User: What surface does this 83-residue minibinder cover on its target, the NIF system FeS cluster assembly NifU C-terminal domain-containing protein?

Target: MQKEQIETVLGKIRPALVRDGGNVELVGVKDGTVSVKLTGACAGCPMSTLTLKMGIEQILKKEIPEVKEVVAV

Starting binder: SPLAELERLLKKAAHEGTEESVEEWKAEFLKHANRDDFTEDQLHFLLASFMIMKIVVKDDPEDMRFLDRMTEKFRARLRRVLQ

Co-folded model of the target and the binder:
């Protein structure tokens, strides 16, 4: 699993986040765990957990089967 | 949970990405849209749902305008609850 594959998929997601005043940054990839940083309006609230698990994680797992989970840092 | 069916349909639309699944989610959401008794957690859920659906609808401008309007409306409602 390569950072380039993950960044490509995040690029498909990012416009929706930016539209709402947020963003997502790839922090790292290790052992099937993708670490991201949610910024702006997406950061640090209960909404961000659902966005992470229902949006970002689901789409990454669909596009890149090697992804096991996505966590926010 | 009164929003359980909406959560199921959100997951379905995110998985399928079809016009039919989006319309099914929208129809269920509209049953709730004018309620005035949402909890803070429910408002966060709805705001996240609108953001996720914006990923799903992609370039459909009518659906995007609808989701933008709902995002603005429910952000205003959340601000009132947090006061």
């Amino acid at each position: 699993m390569q950072k380039e594959q993950i960044e490509t998929v995040l690029g498909k997601i990012r416009p929706a986040l930016v539209r709402d005043g947020g963003n997502v940054e790839l922090v790292g990839v290790k052992d099937g765990t993708v670490s991201v940083k949610l910024t702006g309006a997406c950061a640090g609230c209960p909404m961000s957990t659902l966005t992470l698990k229902m949006g970002i994680e689901q789409i990454l797992k669909k596009e890149i089967p090697e992804v096991k989970e996505v966590v926010a840092v | 949970s009164p929003l359980a069916e909406l959560e199921r349909l959100l997951k379905k639309a995110a998985h399928e990405g079809t016009e039919e699944s989006v319309e099914e989610w929208k129809a269920e959401f509209l049953k709730h849209a004018n309620r005035d008794d949402f909890t803070e957690d429910q408002l966060h859920f709805l705001l996240a749902s609108f953001m996720i659906m914006k990923i799903v609808v992609k370039d459909d401008p009518e659906d995007m305008r609808f989701l933008d309007r709902m995002t603005e409306k429910f952000r205003a409602r959340l601000r009132r609850v947090l006061q």

Reply: A largely helical, hydrophobic patch with a charged edge. The binder's helix 3 lies across the middle, with M51 against target L17, I52 against target M54 and G55, and I55 among target I13, A16 and I59. Helix 1 covers target M54 and Q58. At the edge, binder K54 and D68 form salt bridges with target D20 and R19, respectively.

All structures and effects on binding here are computed, not measured. Each variant is compared with the template, the best design so far.

User: Do the binder mutations A to I at position 14 and D to E at position 68 leave binding unchanged?

Reply: No, predicted binding goes up, and this becomes the template. In helix 1, the larger I14 keeps alanine's contact with target Q58 and also reaches I59. In helix 4, E68 still pairs with target R19 but no longer sits near the like-charged target D20, which gains a salt bridge to binder R75. Either mutation could be responsible.

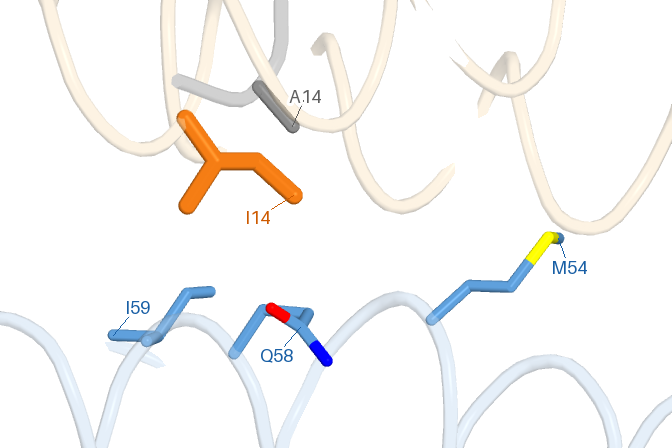
A to I at position 14, with the old side chain gray, the new one orange, and target M54, Q58 and I59 blue. Only one of the repeated predictions is pictured each time, with dashes for its possible hydrogen bonds; the description keeps to bonds found in a majority of the models.

User: Is L to K at position 10 with I to E at position 55 affinity-enhancing, affinity-reducing or affinity-neutral?

Reply: Strongly affinity-reducing in the prediction, with no reliable placement of the binder. Its L10 rests on target M54 in the template, and its I55 among target I13, A16 and I59. Burying charges against these nonpolar groups is probably costly.

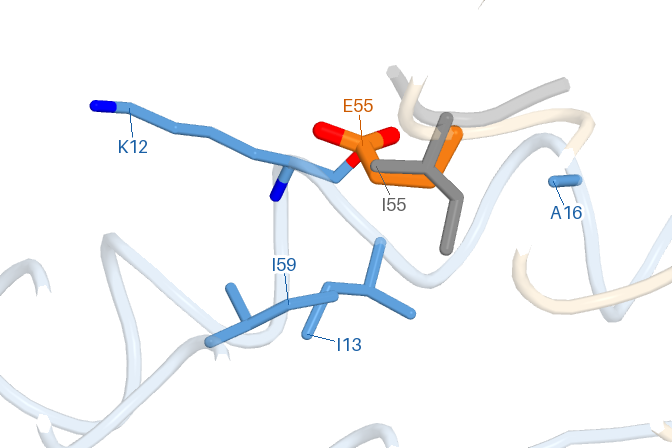
I to E at position 55, beside target I13, A16 and I59.

User: Take L to G at position 10, I to K at position 14 and F to L at position 45. Is the effect on affinity positive, negative or null?

Reply: Predicted to be very negative, and no convincing complex forms. In the template, binder L10 and F45 touch target M54, while binder I14 meets target Q58 and I59. Lost hydrophobic surface, added charge and a helix-loosening glycine could all contribute.

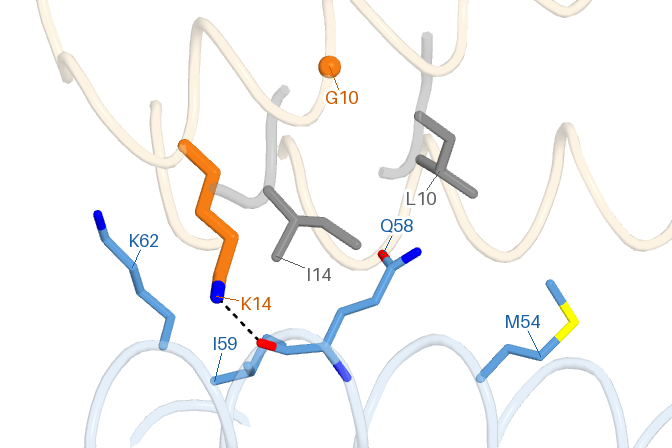
I to K at position 14 and L to G at position 10, near target M54, Q58 and I59.

User: Do H to Q at position 15 and H to S at position 44 leave binding unchanged?

Reply: Yes, predicted binding is about the same, so the template stays. Binder Q15 keeps contact with target K62 and trades a hydrogen bond to target Q58 for a backbone one to K62. In helix 3, H44 leans on target P46, which the smaller serine only grazes. Neither histidine seems essential here.

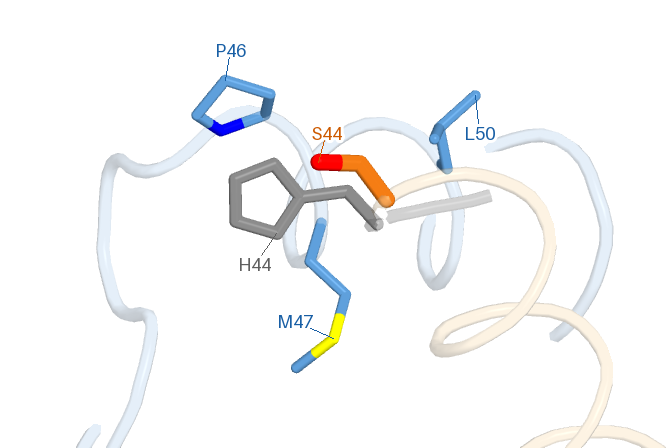
H to S at position 44, with target P46, M47 and L50.

User: How would you categorise E to R at position 5 with H to F at position 15?

Reply: Roughly affinity-neutral, as modelled, and not carried forward. Binder position 5 has no lasting target contact either way. Phenylalanine loses histidine's hydrogen bond to target Q58 and just brushes K62, again suggesting that bond is dispensable.

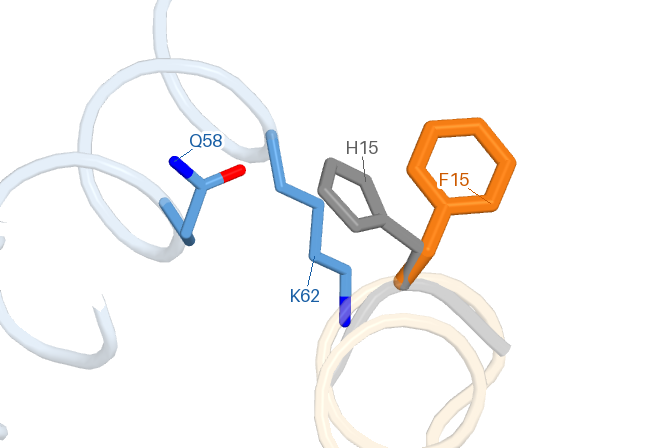
H to F at position 15, beside target Q58 and K62.

User: Is the effect of E to F at position 7, H to R at position 15 and F to M at position 45 positive, negative or null?

Reply: Negative for predicted affinity. Binder position 7 still touches target M54, but methionine at 45 moves from target M54 to L50. Binder R15 lacks the hydrogen bond to target Q58 and hardly reaches K62. Losing the ring at 45 may matter, though it is not isolated.

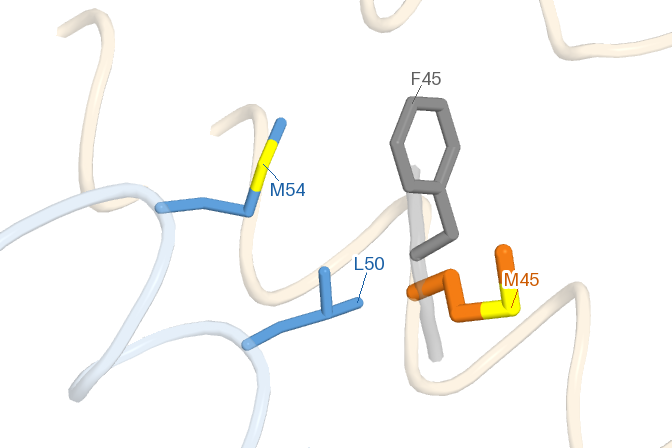
F to M at position 45, with target L50 and M54.

User: Does binding stay the same with F to W at position 45 and I to K at position 55?

Reply: No, predicted binding falls sharply, leaving no dependable bound arrangement. Tryptophan adds bulk where binder F45 meets target M54, and lysine brings charge to isoleucine's site by target I13 and I59. Both charges have now fared badly at 55, each alongside another mutation, which suggests a nonpolar preference.

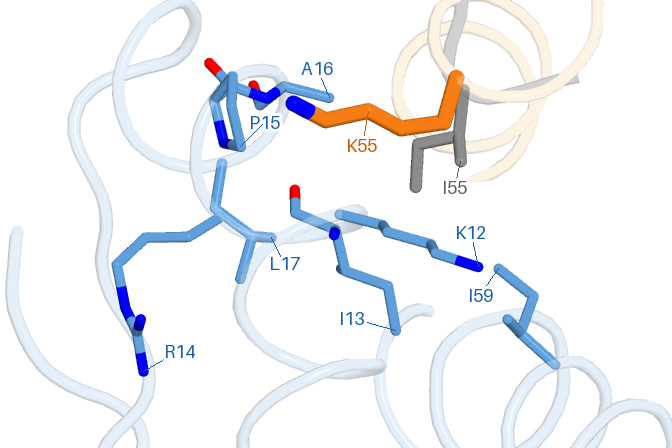
I to K at position 55, overlaid on the template's pose near target I13, A16 and I59.

User: Categorise I to E at position 14 with A to F at position 48.

Reply: Predicted to be severely affinity-reducing, with the binder's placement uncertain. Its small A48 sits against target L50, where a ring may not fit. Glutamate also replaces a hydrophobic contact to target I59 with a charge.

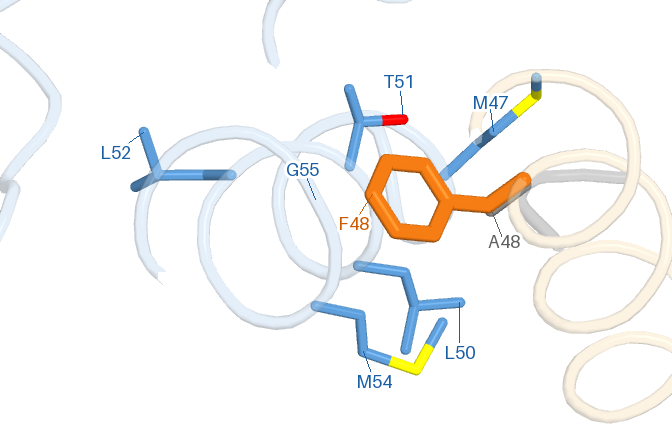
A to F at position 48, overlaid on the template's pose near target M47, L50 and T51.

User: Positive, negative or null: I to A at position 14, H to F at position 15 and N to T at position 34?

Reply: Negative, by prediction. Binder A14 keeps target Q58 but loses I59, while binder F15 lies against target K61 and K62 without histidine's hydrogen bond. The binder's loop position 34 stays off the interface. Since F15 is tolerated in an earlier variant, the shortening at 14 is a plausible cause.

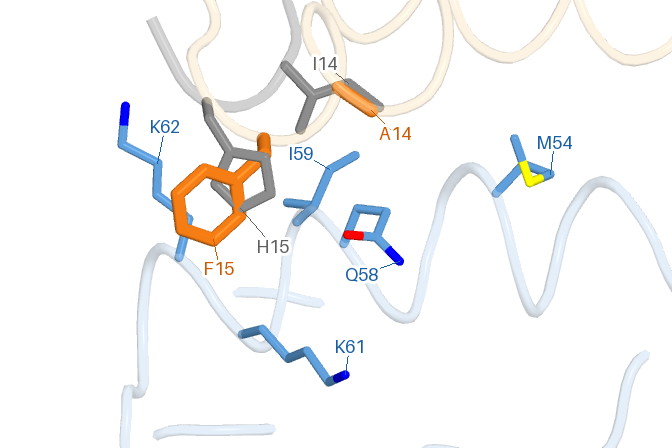
I to A at position 14 and H to F at position 15, with target Q58, I59, K61 and K62.

User: Do A to M at position 4, K to A at position 11 and E to D at position 68 leave binding unchanged?

Reply: No, computed binding goes up, and all three enter the template. The contacts do not explain why. Binder position 4 remains off the interface, and A11 only skims target Q58, where lysine has no steady contact. Binder D68 keeps the bridge to target R19 but is again close to D20, which loses its salt bridge to binder R75.

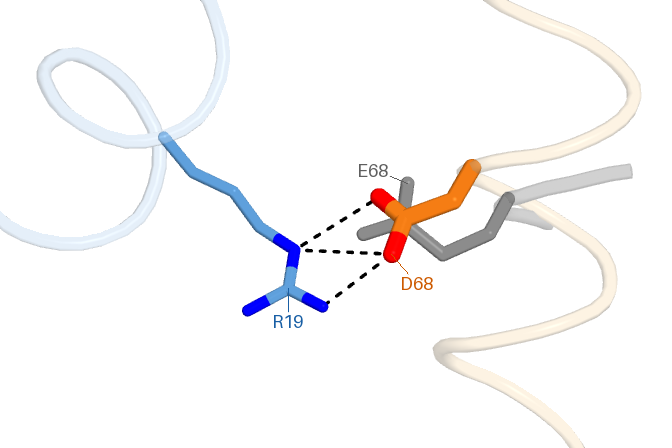
E to D at position 68, beside target R19.

User: Which category fits I to A at position 14 with A to R at position 27?

Reply: Affinity-reducing, by a large predicted margin. Binder I14 presses on target Q58 and has a backbone hydrogen bond to K62, whereas alanine makes only glancing contacts. Position 27, in helix 2, has no steady target contact either way, though arginine could affect the binder's fold.

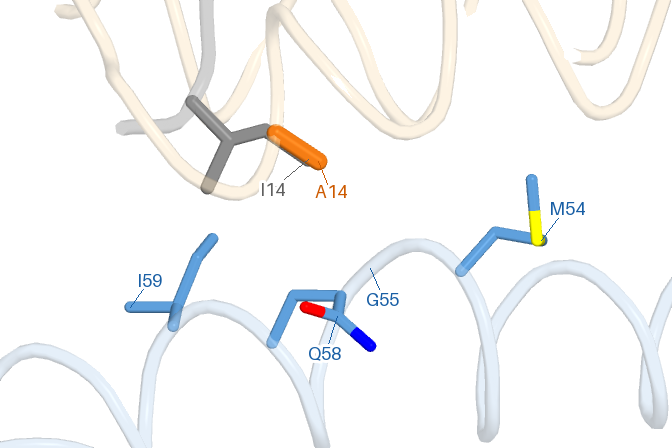
I to A at position 14, near target M54, Q58 and I59.

User: Is the effect of A to P at position 11 and D to S at position 68 positive, negative or null?

Reply: Negative for modelled affinity. Serine gives up the salt bridge to target R19, and proline loses alanine's faint contact with target Q58. Proline may also distort helix 1, since it cannot donate a backbone hydrogen bond.

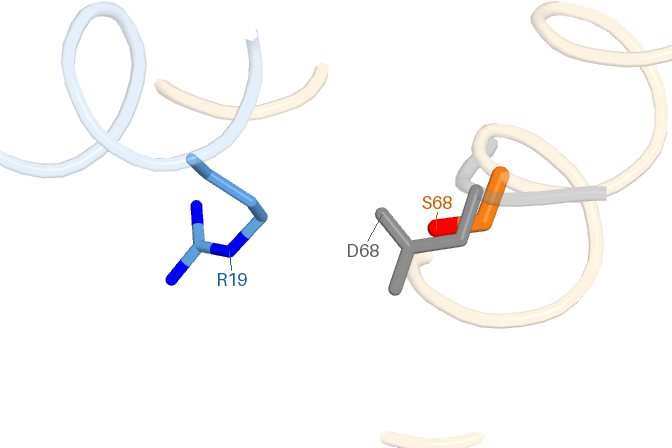
D to S at position 68, beside target R19.

User: Is binding unchanged by I to Q at position 14, H to L at position 44 and M to K at position 64?

Reply: No, predicted binding drops steeply, and no trustworthy complex emerges. Glutamine makes the contact with target Q58 more polar, leucine replaces a ring lying on target P46 and M47, and lysine puts a like charge where methionine touches target R19. Their shares cannot be separated.

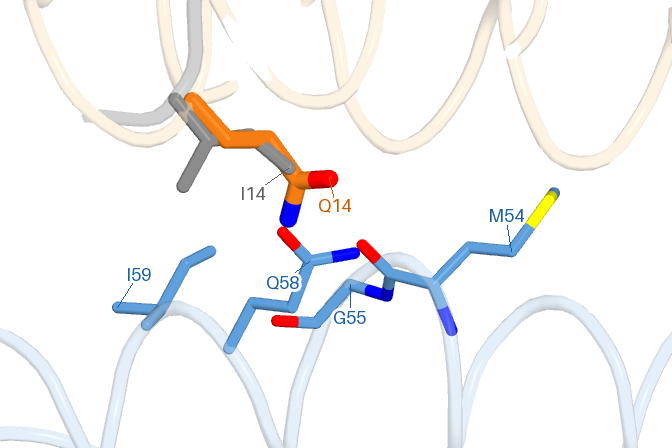
I to Q at position 14, overlaid on the template's pose near target M54, Q58 and I59.

User: Categorise E to L at position 7 with D to E at position 68.

Reply: Affinity-enhancing in the prediction, so both join the template. Binder L7 settles against target M54, which glutamate scarcely reaches, and leucine plausibly suits that nonpolar neighbour better. Binder E68 avoids target D20 but only grazes R19. Binder H44 also gains contact with target C45 and a hydrogen bond to S48, so the benefit may be spread out.

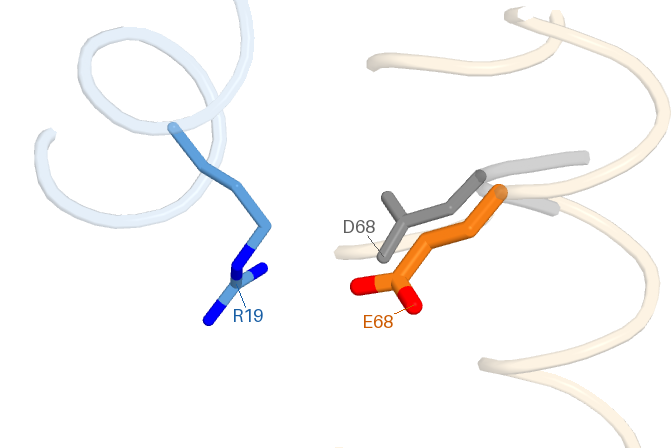
D to E at position 68, beside target R19.

User: Is I to A at position 14 with I to V at position 55 positive, negative or null for affinity?

Reply: Positive, as computed, and this becomes the template. Binder A14 keeps target Q58 but loses I59 and K62, while binder V55 keeps target I13 and I59 but loses A16. Meanwhile, binder A11 gains target M54, and binder H15 hydrogen-bonds to target Q58. Alanine at 14 accompanies losses earlier, so its value seems to depend on context. Perhaps shrinking both side chains lets helix 1 settle differently.

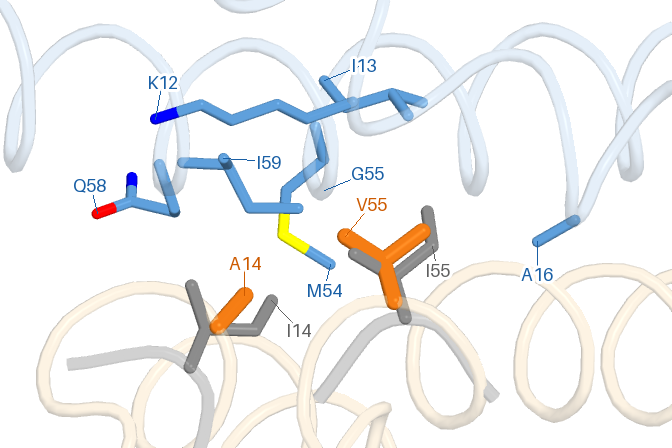
I to V at position 55 and I to A at position 14, with target I13, A16, Q58 and I59.

User: Do A to T at position 14, A to L at position 48 and K to M at position 54 leave binding unchanged?

Reply: No, expected binding is far weaker, with no well-defined docking. Threonine adds a branch beside target Q58, leucine may crowd alanine's spot against target T51 and L52, and methionine cannot keep lysine's salt bridge to target D20.

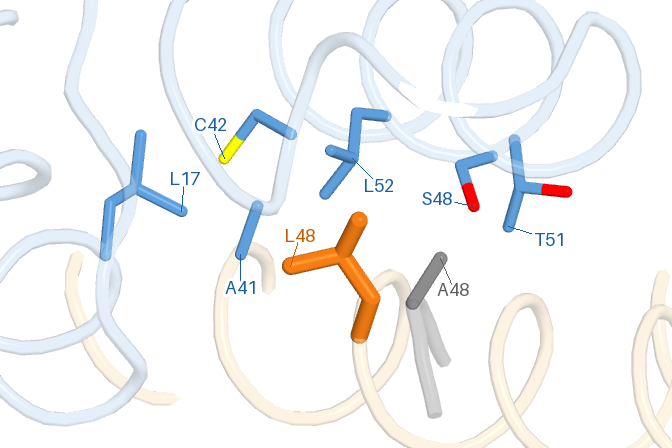
A to L at position 48, overlaid on the template's pose near target S48, T51 and L52.

User: How would you categorise A to S at position 14, V to M at position 55 and E to G at position 68?

Reply: Heavily affinity-reducing, by prediction. Serine exchanges contact with target Q58 for a hydrogen bond to the backbone of target M54. Methionine keeps target I13 but reaches L17 and G55 instead of I59, so shape may matter as well as hydrophobicity. Glycine removes the template's salt bridge to target R19 and may loosen helix 4.

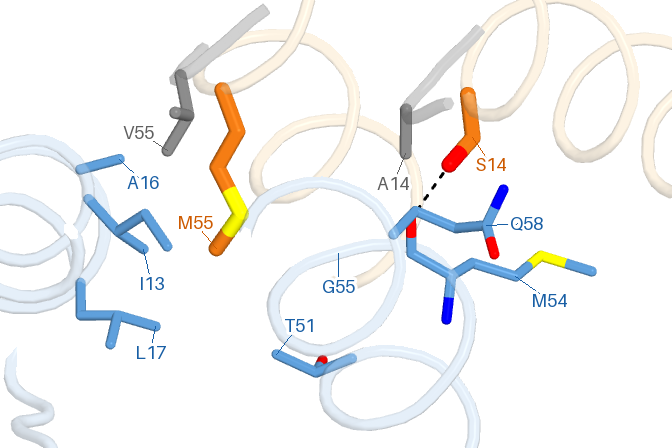
V to M at position 55 and A to S at position 14, with target I13, L17, M54 and Q58.

User: Is the effect of K to N at position 54 and R to Y at position 75 positive, negative or null?

Reply: Negative for predicted affinity. Both original side chains form salt bridges with target D20. Asparagine instead hydrogen-bonds to target R19, tyrosine only brushes target D20 and A41, and binder E68 loses its own bridge. The lost charge pairing probably explains the decline.

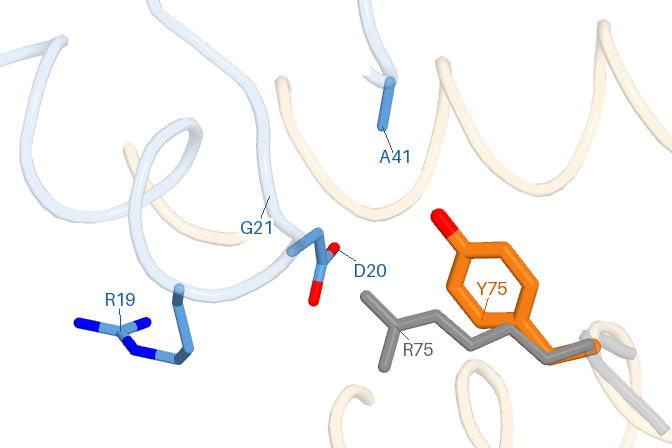
R to Y at position 75, near target R19, D20 and A41.

User: Do A to H at position 14 and H to S at position 44 leave binding unchanged?

Reply: No, modelled binding goes down greatly, and the binder cannot be placed with confidence. Histidine may be too bulky for alanine's place against target Q58. Serine at 44 is tolerated earlier, but the histidine it replaces now touches target C45 and hydrogen-bonds to S48, so either mutation could matter.

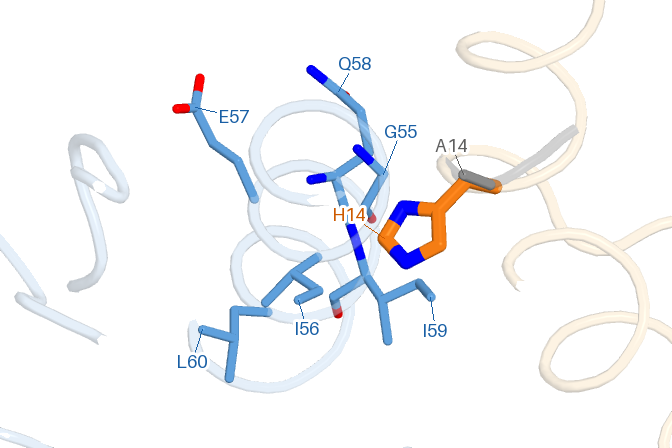
A to H at position 14, overlaid on the template's pose near target G55, Q58 and I59.

User: Which design is best overall?

Reply: The current template: SPLMELLRLLAKAAHEGTEESVEEWKAEFLKHANRDDFTEDQLHFLLASFMIMKVVVKDDPEDMRFLERMTEKFRARLRRVLQ

It carries A to M at position 4, E to L at position 7, K to A at position 11, I to V at position 55 and D to E at position 68. Its predicted binding is far better than the starting design's, and its interface is modelled with confidence.

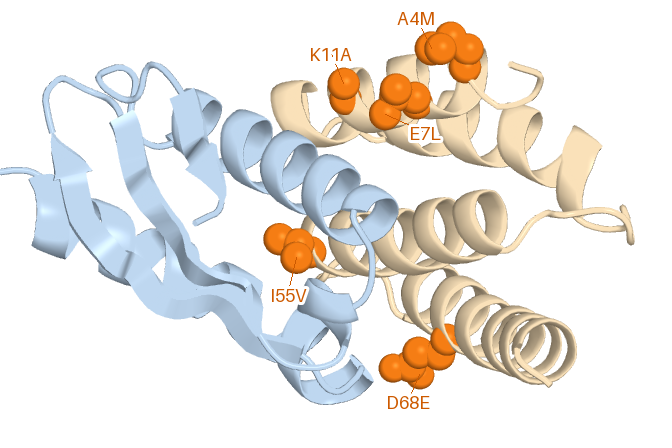
The whole final complex, with the target pale blue, the binder pale orange, and side chains that differ from the start as orange spheres.

User: What does this target want from a binder?

Reply: The predictions favor a nonpolar centre on helix 3. Binder F45, A48, M51 and I52 cover the patch around target L17, M47, T51 and L52, and a branched hydrophobic residue at 55 meets target I13 and I59. On helix 1, L10 and A11 cover target M54, while position 14 faces target Q58 and suits alanine or isoleucine, depending on its surroundings.

At the edges they favor polar partners: binder K54 and R75 for target D20, and either acidic residue at 68 for target R19. Binder H15 and H44 add hydrogen bonds, though both are replaceable in an earlier template.

They disfavor charge at binder positions 10 and 55, polar or charged residues at 14, bulk at 48, glycine or proline within the contacting helices, and loss of the salt bridges. Every variant combines mutations, so each of these preferences is an inference.